# Shaping an antibody against a Bacillaceae receiver domain

The target is a cyclic-phosphate processing receiver domain-containing protein from Bacillaceae, possibly just one domain of it.

Target sequence: MEKISVFLDDIREAPDGYVLAETMDECLNLLKNFEIEHLSLDHDLLNNTRNGTMLVEIMVSEKLFANRITIHSANSVRLRECTIP

The binder is an antibody Fv with a heavy chain (HC) and a light chain (LC), each numbered sequentially.

Starting design: VH: EVQLQESGPSLVKPSQTLSLTCSVTGDSVTNNYWSWIRKFPGNKLEYMGYISNGGDTEYHPSLKSRISITRDTSKNQYYLQLNSVTTEDTATYYCASRRSGVWGAGTTVTVSS VL: DIVLTQSPATLSVTPGDSVSLSCRASQSIGKNLHWYQQKSHESPRLLIKYARYRASGIPSRFSGSGSGTDFTLSINSVETEDFGMYFCQQTLQQLGTFGGGTKLEIK

Computed backbone of the complex, before any changes:
């Protein structure tokens, strides 16, 4: 089973092997249509926008998960890995 | 790993209601987007509608007045009900998991007097 | 509604040939396009998701490309088991529409 990986970021290019989603709506569409191996979420989009809060709420309420979810930052290489059962 | 199987009548008379069942194994009916798609004679495919993992539905506009998609979480099944059928509803009906891209084998329904 | 136009309607080839199948969208759909194969008396089989990613178990002779409005499914060195119908589907909309199909048949 081959799953895609998604990089949600409105500024940066996606890493090799990742599908770029530039908006929350694009990210949700990918989650609704594909099984996702890795979802990497831009820290600034999640924490600095009302739409970032809505994305997480929708993911939880609709059970739209990836095998692995991490948070990336423009100013840091640190990744916060989160596994949702 | 996800498997879907359609079941229901192969012949339905005009003006009756077509009722089909999709049995799901390898996944929970609450964990995916579950679709009904049909293929007409001549190989045209039509996305009839879906039921989301949260139970919300959306239907093709041409079918909205006579279609219903429901589920039974205890049986791990979901259903198609199509009212007031005509011969133009003759098709092979498929259930499918949208996120997994897996389809059932299909069941052919003929609408005929 | 987003209309997908597949061409050609029929493609006759000899095993070993390489072919390309076209799907054109009436408006930009980004990369929100799947390719399916359907052989006689079988269910549709997902080949390519999100324009270019092969589904599980699909041989490397199948590849997808394109974005926006123009998409291509390529089959390098067609094998006898590849004959059948090929459909594209857009997933930009929740009720994704399908193309009319391309029949790949033996010459």
């Amino acid at each position: 089973m081959e799953k895609i990986s998604v990089f949600l970021d409105d500024i940066r290019e996606a890493p090799d092997g990742y599908v770029l989603a530039e908006t929350m709506d694009e990210c949700l569409n990918l989650l609704k249509n594909f099984e996702i191996e890795h979802l990497s979420l831009d820290h600034d989009l999640l924490n600095n926008t009302r739409n970032g809060t809505m994305l997480v709420e929708i993911m939880v309420s609709e059970k739209l998960f990836a095998n692995r979810i991490t948070i990336h930052s423009a100013n840091s290489v640190r990744l916060r890995e989160c596994t949702i059962p | 790993e996800v498997q879907l199987q359609e079941s229901g009548p192969s012949l339905v008379k005009p003006s009756q209601t077509l009722s089909l069942t999709c049995s799901v194994t390898g996944d929970s009916v609450t964990n995916n987007y579950w679709s009904w798609i049909r293929k007409f004679p001549g190989n045209k495919l039509e996305y009839m509608g879906y039921i989301s993992n949260g139970g919300d539905t959306e239907y093709h506009p041409s079918l909205k007045s006579r279609i219903s998609i429901t589920r039974d979480t205890s049986k791990n099944q979901y259903y198609l009900q199509l009212n007031s059928v005509t011969t133009e509803d003759t098709a092979t009906y498929y259930c499918a998991s949208r996120r997994s891209g897996v389809w059932g084998a299909g069941t052919t329904v003929t609408v005929s007097s | 509604d987003i209309v997908l136009t597949q061409s050609p309607a029929t493609l006759s080839v000899t095993p070993g040939d390489s072919v390309s199948l076209s799907c054109r969208a009436s408006q930009s759909i980004g990369k929100n396009l799947h390719w399916y194969q359907q052989k006689s008396h079988e269910s549709p089989r997902l080949l390519i998701k999100y324009a270019r990613y092969r589904a599980s178990g699909i041989p490397s002779r199948f590849s997808g490309s394109g974005s926006g409005t123009d998409f291509t499914l390529s089959i390098n060195s067609v094998e006898t088991e590849d004959f059948g119908m090929y459909f594209c589907q857009q997933t930009l909309q929740q009720l994704g529409t399908f193309g009319g199909g391309t029949k790949l048949e033996i010459k």

The site centres on target residues N29 to E35, where a helix runs into a loop, flanked by I4 and V19 on one side and E62 on the other. Binder residues always carry HC or LC; unlabelled residues are the target's. Every structure and binding verdict here comes from computation rather than measurement.

## Round 1

Q: Do HC N to S at position 31, LC Y to F at 53 and LC T to D at 91 push predicted affinity up or down?

A: Down, leaving no reliable pose. In the starting design, LC Y53 rests on I4 and V19, LC T91's backbone hydrogen-bonds to N29, and HC N31 grazes K63. Burying an aspartate may be costly, but no mutation is tested alone.

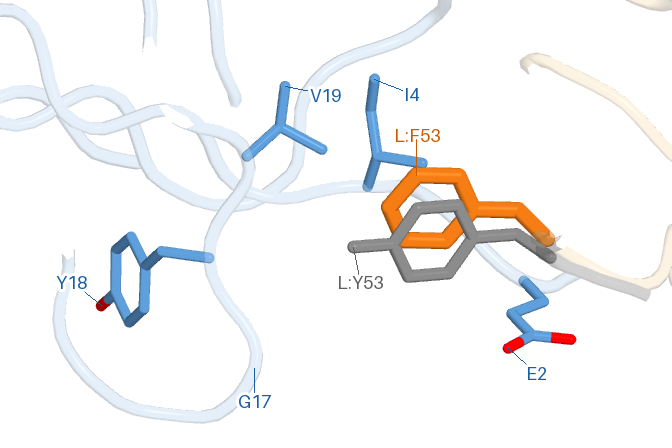
LC Y53F laid onto the earlier pose near target I4 and V19, with the old side chain gray, the new orange and the target blue. Here and below, any dashes link polar atoms that lie close in one sampled model; the text follows the consensus of the predictions, so the two can differ.

## Round 2

Q: For predicted binding, is HC G to S at position 54 an upgrade or a downgrade?

A: An upgrade. Glycine makes no steady contact, whereas serine packs against E62, probably filling a small gap beside this acidic residue. This becomes the working design.

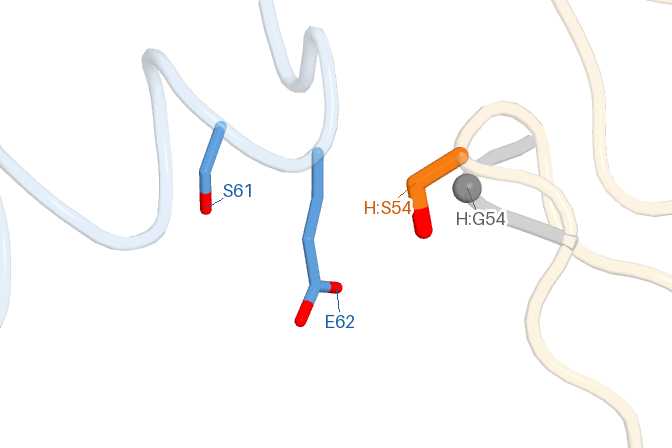
HC G54S beside target S61 and E62.

## Round 3

Q: Can HC R to I at position 99 be regarded as beneficial?

A: No, it is predicted to be severely detrimental, with no dependable pose. HC R99 hydrogen-bonds to the backbones of L31, F34 and F65 and packs against K32 through F34. Isoleucine lacks both the reach and the side-chain donors, which likely explains the loss.

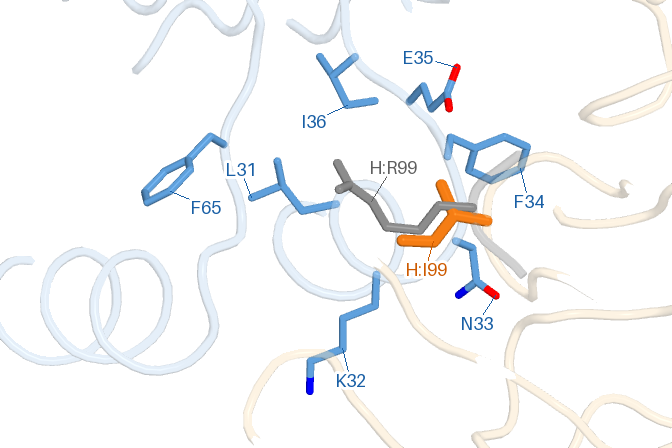
HC R99I laid onto the earlier pose, with target L31 through I36 and F65.

## Round 4

Q: With HC S to L at position 100, LC Y to F at 50 and LC Q to S at 94, is the modelled complex more or less stable?

A: Much less stable, and its geometry is uncertain. Leucine cannot replace HC S100's hydrogen bond to E35, a plausible cause. LC Y50, lying on V19, L30 and F34, also loses its hydroxyl, while LC Q94 only brushes N29 and K32 to begin with.

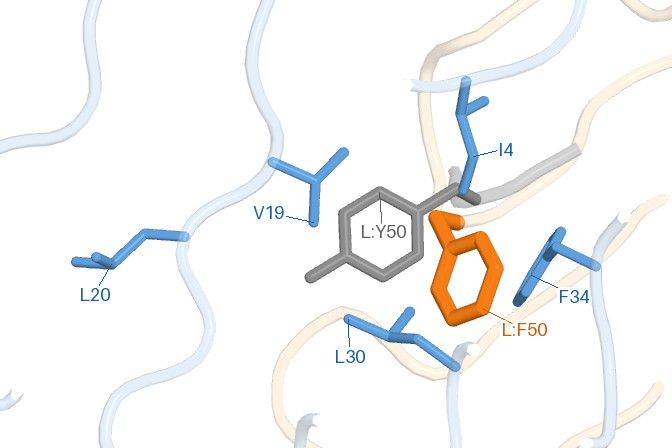
LC Y50F laid onto the earlier pose, with target V19, L30 and F34.

## Round 5

Q: Is the target bound less tightly after HC T to Q at position 30, LC N to Y at 32 and LC H to M at 34?

A: Yes, far less tightly in the prediction, with no trustworthy pose. LC N32 hydrogen-bonds to N29, LC H34 touches F34, and HC T30 skims K63. A bulky tyrosine may crowd the target helix.

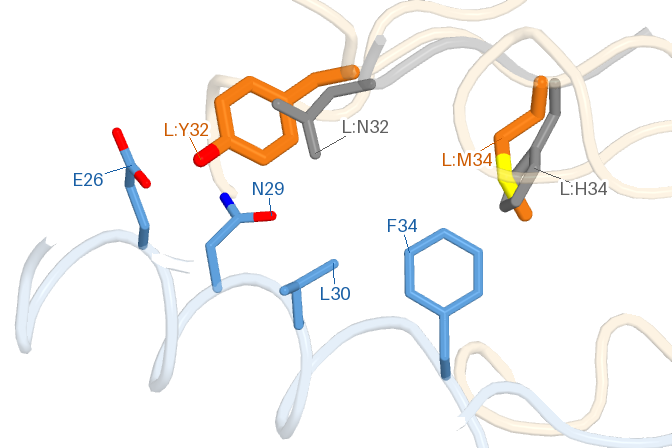
LC N32Y and H34M near target N29, L30 and F34.

## Round 6

Q: What verdict would you give HC R to N at position 98, LC K to H at 49 and LC Y to W at 50?

A: Unfavourable; predicted binding falls and the placement is unclear. HC R98 and LC K49 reach the backbones of K32 and E2, respectively, which shorter replacements may miss. Tryptophan may also overfill LC Y50's place against V19, L30 and F34.

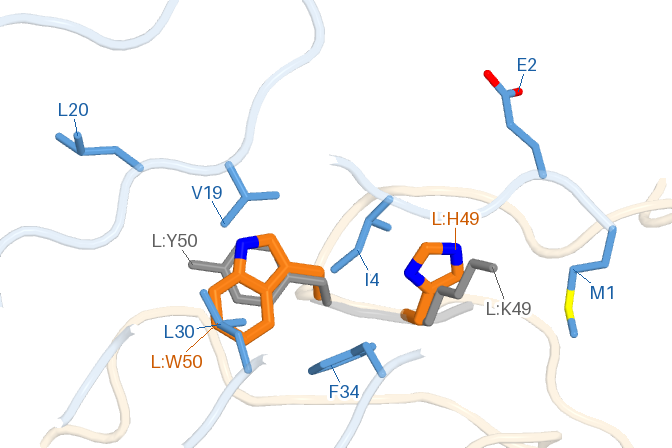
LC Y50W and K49H laid onto the earlier pose, with target E2, I4, V19 and F34.

## Round 7

Q: Which way does predicted affinity move with HC S to Q at position 54, HC S to E at 100 and LC L to Y at 92?

A: Sharply down, without a convincing pose. Glutamate puts negative charge where HC S100 bonds to E35, so repulsion is plausible. The other mutations enlarge HC S54, beside E62, and LC L92, which hardly reaches N29.

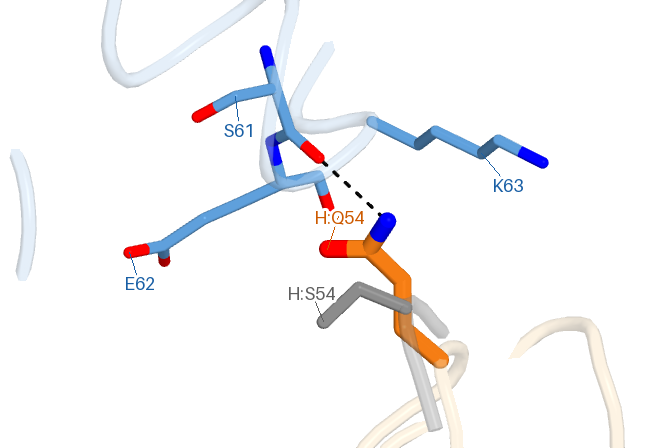
HC S54Q near target S61, E62 and K63.

## Round 8

Q: Are HC S to N at position 54, HC S to A at 100 and LC S to I at 56 an upgrade or a downgrade?

A: A large predicted downgrade, with the pose unresolved. Alanine removes the hydroxyl that bonds to E35. The serines against E62 and M1 change too, so that bond cannot take all the blame.

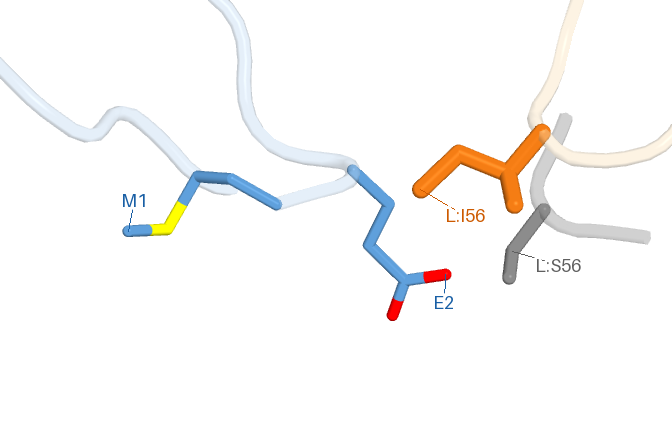
LC S56I beside target M1 and E2.

## Round 9

Q: Do HC N to I at position 53, HC S to D at 54 and LC G to A at 96 benefit engagement?

A: No, they are computed to be very harmful, and no firm pose emerges. HC N53 hydrogen-bonds to the backbones of E62 and K63, which isoleucine's side chain cannot do, and aspartate brings like charge toward E62. LC G96 has no steady contact to lose.

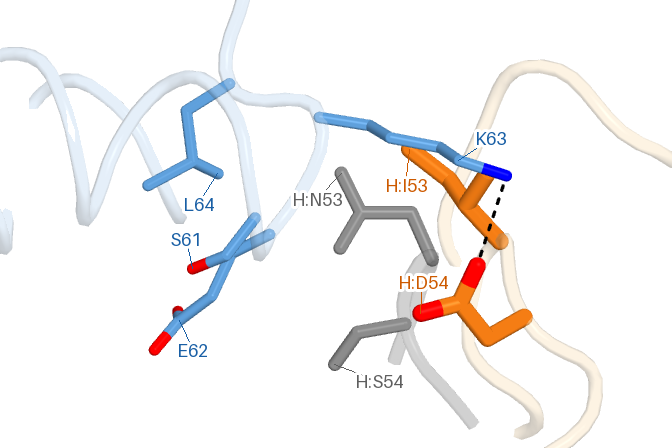
HC N53I and S54D near target E62 and K63.

## Round 10

Q: Do HC N to D at position 31, HC N to Q at 53 and HC S to R at 100 make the complex more or less stable?

A: Less stable, by prediction, and not confidently placed. Aspartate near K63 and arginine near E35 look complementary, but charge matching also needs room. Longer side chains may spoil the hydrogen bonds of HC N53 and HC S100.

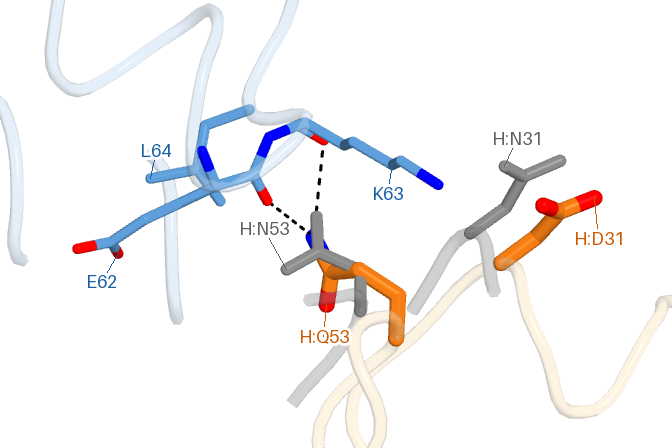
HC N53Q and N31D near target E62, K63 and L64.

## Round 11

Q: Is binding expected to loosen after LC S to R at position 56, LC T to S at 91 and LC L to I at 92?

A: Yes, it loosens. LC R56 adds contact with E2, HC R98 gains a hydrogen bond to N33, and LC I92 stays marginal. But LC S91 loses threonine's backbone bonds to N29 and N33 and its packing on N33, perhaps outweighing those gains.

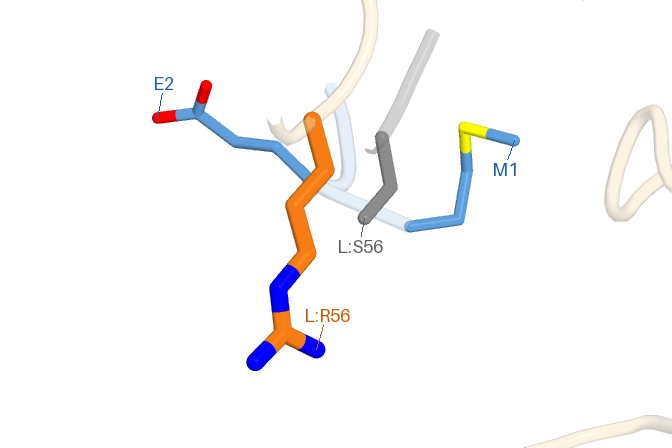
LC S56R beside target M1 and E2.

## Round 12

Q: How would you judge HC Y to G at position 33, HC S to G at 100 and LC L to R at 92?

A: Very unfavourable; predicted binding plunges and no credible pose remains. The glycines remove HC Y33's packing on K32 and L64, its hydrogen bond to E62, and HC S100's bond to E35. That probably matters more than changing the peripheral LC L92.

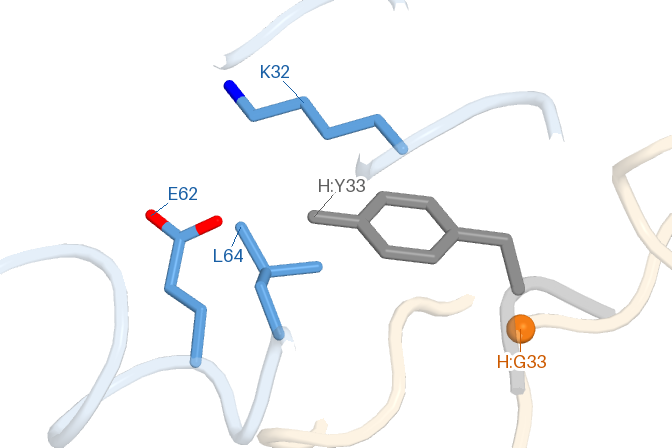
HC Y33G laid onto the earlier pose, with target K32, E62 and L64.

## Round 13

Q: Does LC Y to H at position 50 push predicted affinity up or down?

A: Down. Histidine keeps V19 and L30 but loses F34. In this setting, the smaller, more polar ring seems to cover the hydrophobic patch less well.

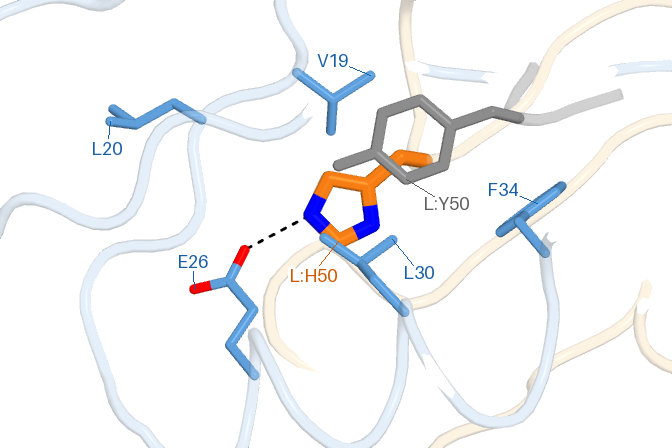
LC Y50H with target V19, L30 and F34.

## Round 14

Q: Are HC G to H at position 101, LC G to K at 30 and LC G to H at 96 an upgrade or a downgrade?

A: A predicted upgrade. None of these glycines has a steady contact. Now HC H101 hydrogen-bonds to N33's backbone and packs on F34, LC K30 forms salt bridges with E22 and E26, and LC H96 hydrogen-bonds to N33. Some contacts at M1, E2 and K63 disappear, but filling vacant positions apparently compensates. All three mutations join the working design.

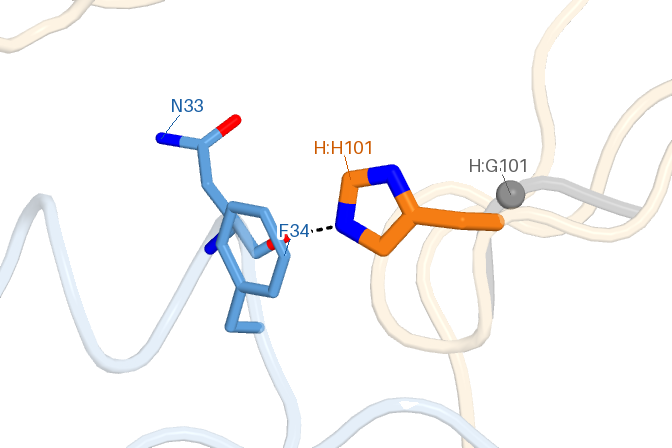
HC G101H beside target N33 and F34.

## Round 15

Q: Can we call HC Y to R at position 33, HC S to I at 52 and LC Y to D at 50 beneficial?

A: No, the predicted harm is large, and the pose is in doubt. Aspartate should suit LC Y50's hydrophobic partners, I4, V19, L30 and F34, poorly. Arginine replaces a ring lying on the positively charged K32, while HC S52 only grazes E62 beforehand.

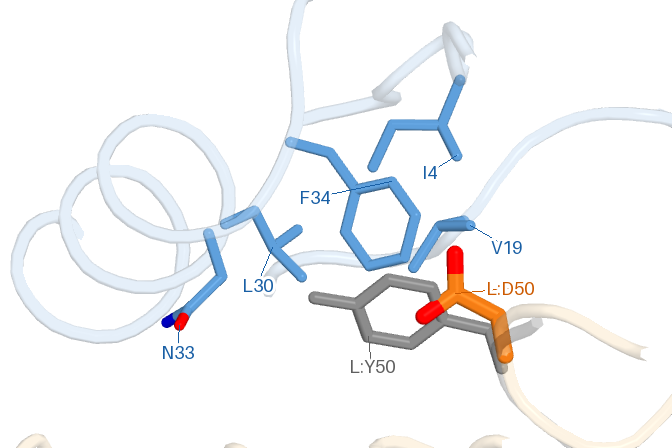
LC Y50D laid onto the earlier pose, with target I4, V19, L30 and F34.

## Round 16

Q: With HC S to D at position 54, HC H to G at 101 and LC Y to L at 53, is the modelled complex more or less stable?

A: Far less stable. HC D54 trades a hydrogen bond to E62 for a salt bridge with K63, and HC Y33 loses its E62 bond too. HC G101 gives up N33 and F34, and LC L53 loses tyrosine's bonds to the G17 and Y18 backbones. The new salt bridge seems poor compensation.

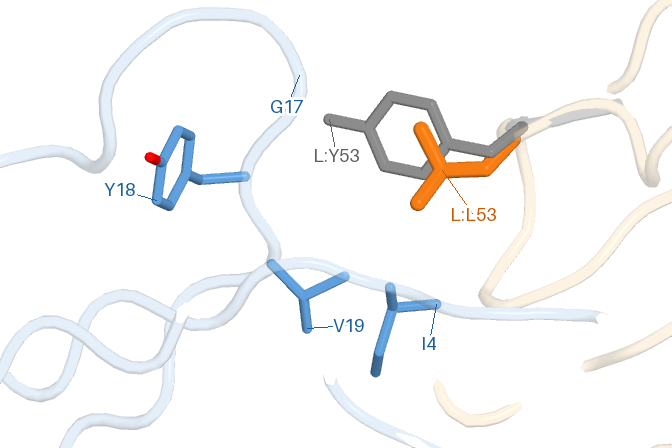
LC Y53L near target I4, G17, Y18 and V19.

## Round 17

Q: Is the target held less tightly after LC Q to E at position 94?

A: No, about equally tightly in the prediction. A hydrogen bond to N29 gives way to a salt bridge with K32, while LC Y50 loses some packing and HC Y33 gains some. The exchange looks even, and the working design keeps glutamine.

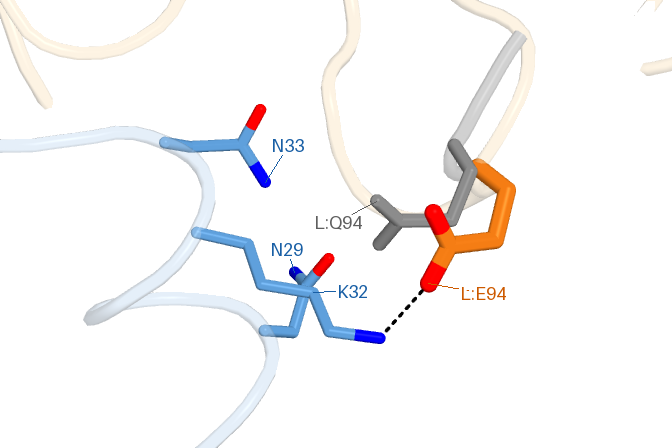
LC Q94E near target N29, K32 and N33.

## Round 18

Q: What is your verdict on HC N to S at position 53, LC Y to H at 50 and LC L to V at 92?

A: Favourable; predicted binding rises, and all three are kept. HC S53 retains asparagine's contacts with E62 and adds a hydrogen bond through its own backbone. HC S52 now bonds to E62 too, and HC N31 to K63. LC V92 stays marginal. LC H50, harmful alone in round 13, here loses L30 but keeps F34; it may suit its new surroundings or simply be offset by gains around E62.

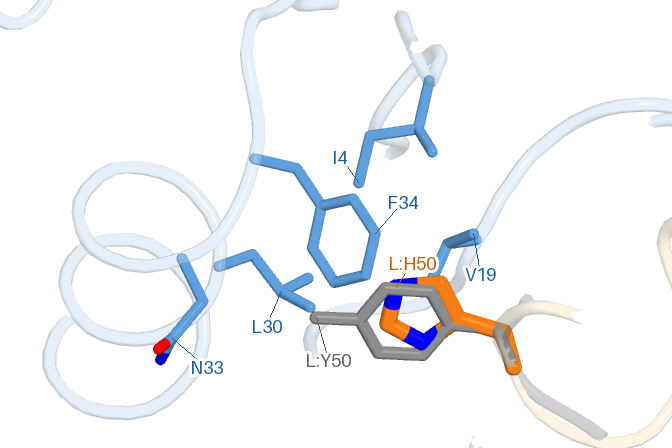
LC Y50H with target I4, V19, L30 and F34.

## What the target wants

The best design combines the mutations of rounds 2, 14 and 18. It has a confidently modelled interface and is predicted to bind far better than the start.

Final design: VH: EVQLQESGPSLVKPSQTLSLTCSVTGDSVTNNYWSWIRKFPGNKLEYMGYISSSGDTEYHPSLKSRISITRDTSKNQYYLQLNSVTTEDTATYYCASRRSHVWGAGTTVTVSS VL: DIVLTQSPATLSVTPGDSVSLSCRASQSIKKNLHWYQQKSHESPRLLIKHARYRASGIPSRFSGSGSGTDFTLSINSVETEDFGMYFCQQTVQQLHTFGGGTKLEIK

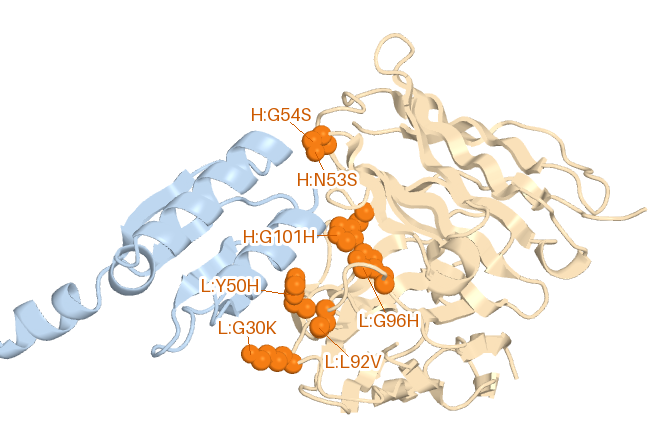
The final complex, target pale blue and binder pale orange, with side chains that differ from the start as orange spheres.

The predictions favour arginine at HC 99 to grip the backbone around L31 and F34, the clearest requirement from a single mutation. Beside it they favour HC R98, a small hydroxyl at HC 100 for E35, and LC T91 against N29 and N33. Around E62, they prefer neutral hydrogen-bond donors: HC Y33 and serines at HC 52 to 54.

The hydrophobic patch of I4, V19 and F34 suits a ring at LC 50, with LC Y53 bonding to the nearby backbone. Histidines at HC 101 and LC 96 for N33, and lysine at LC 30 for E22 and E26, are favoured as a group.

The predictions argue against shortening HC R99, replacing HC S100, putting acids beside E35, E62 or the hydrophobic patch, and stripping contacting rings down to glycine. Most of these warnings come from combined mutations, so they remain inferences.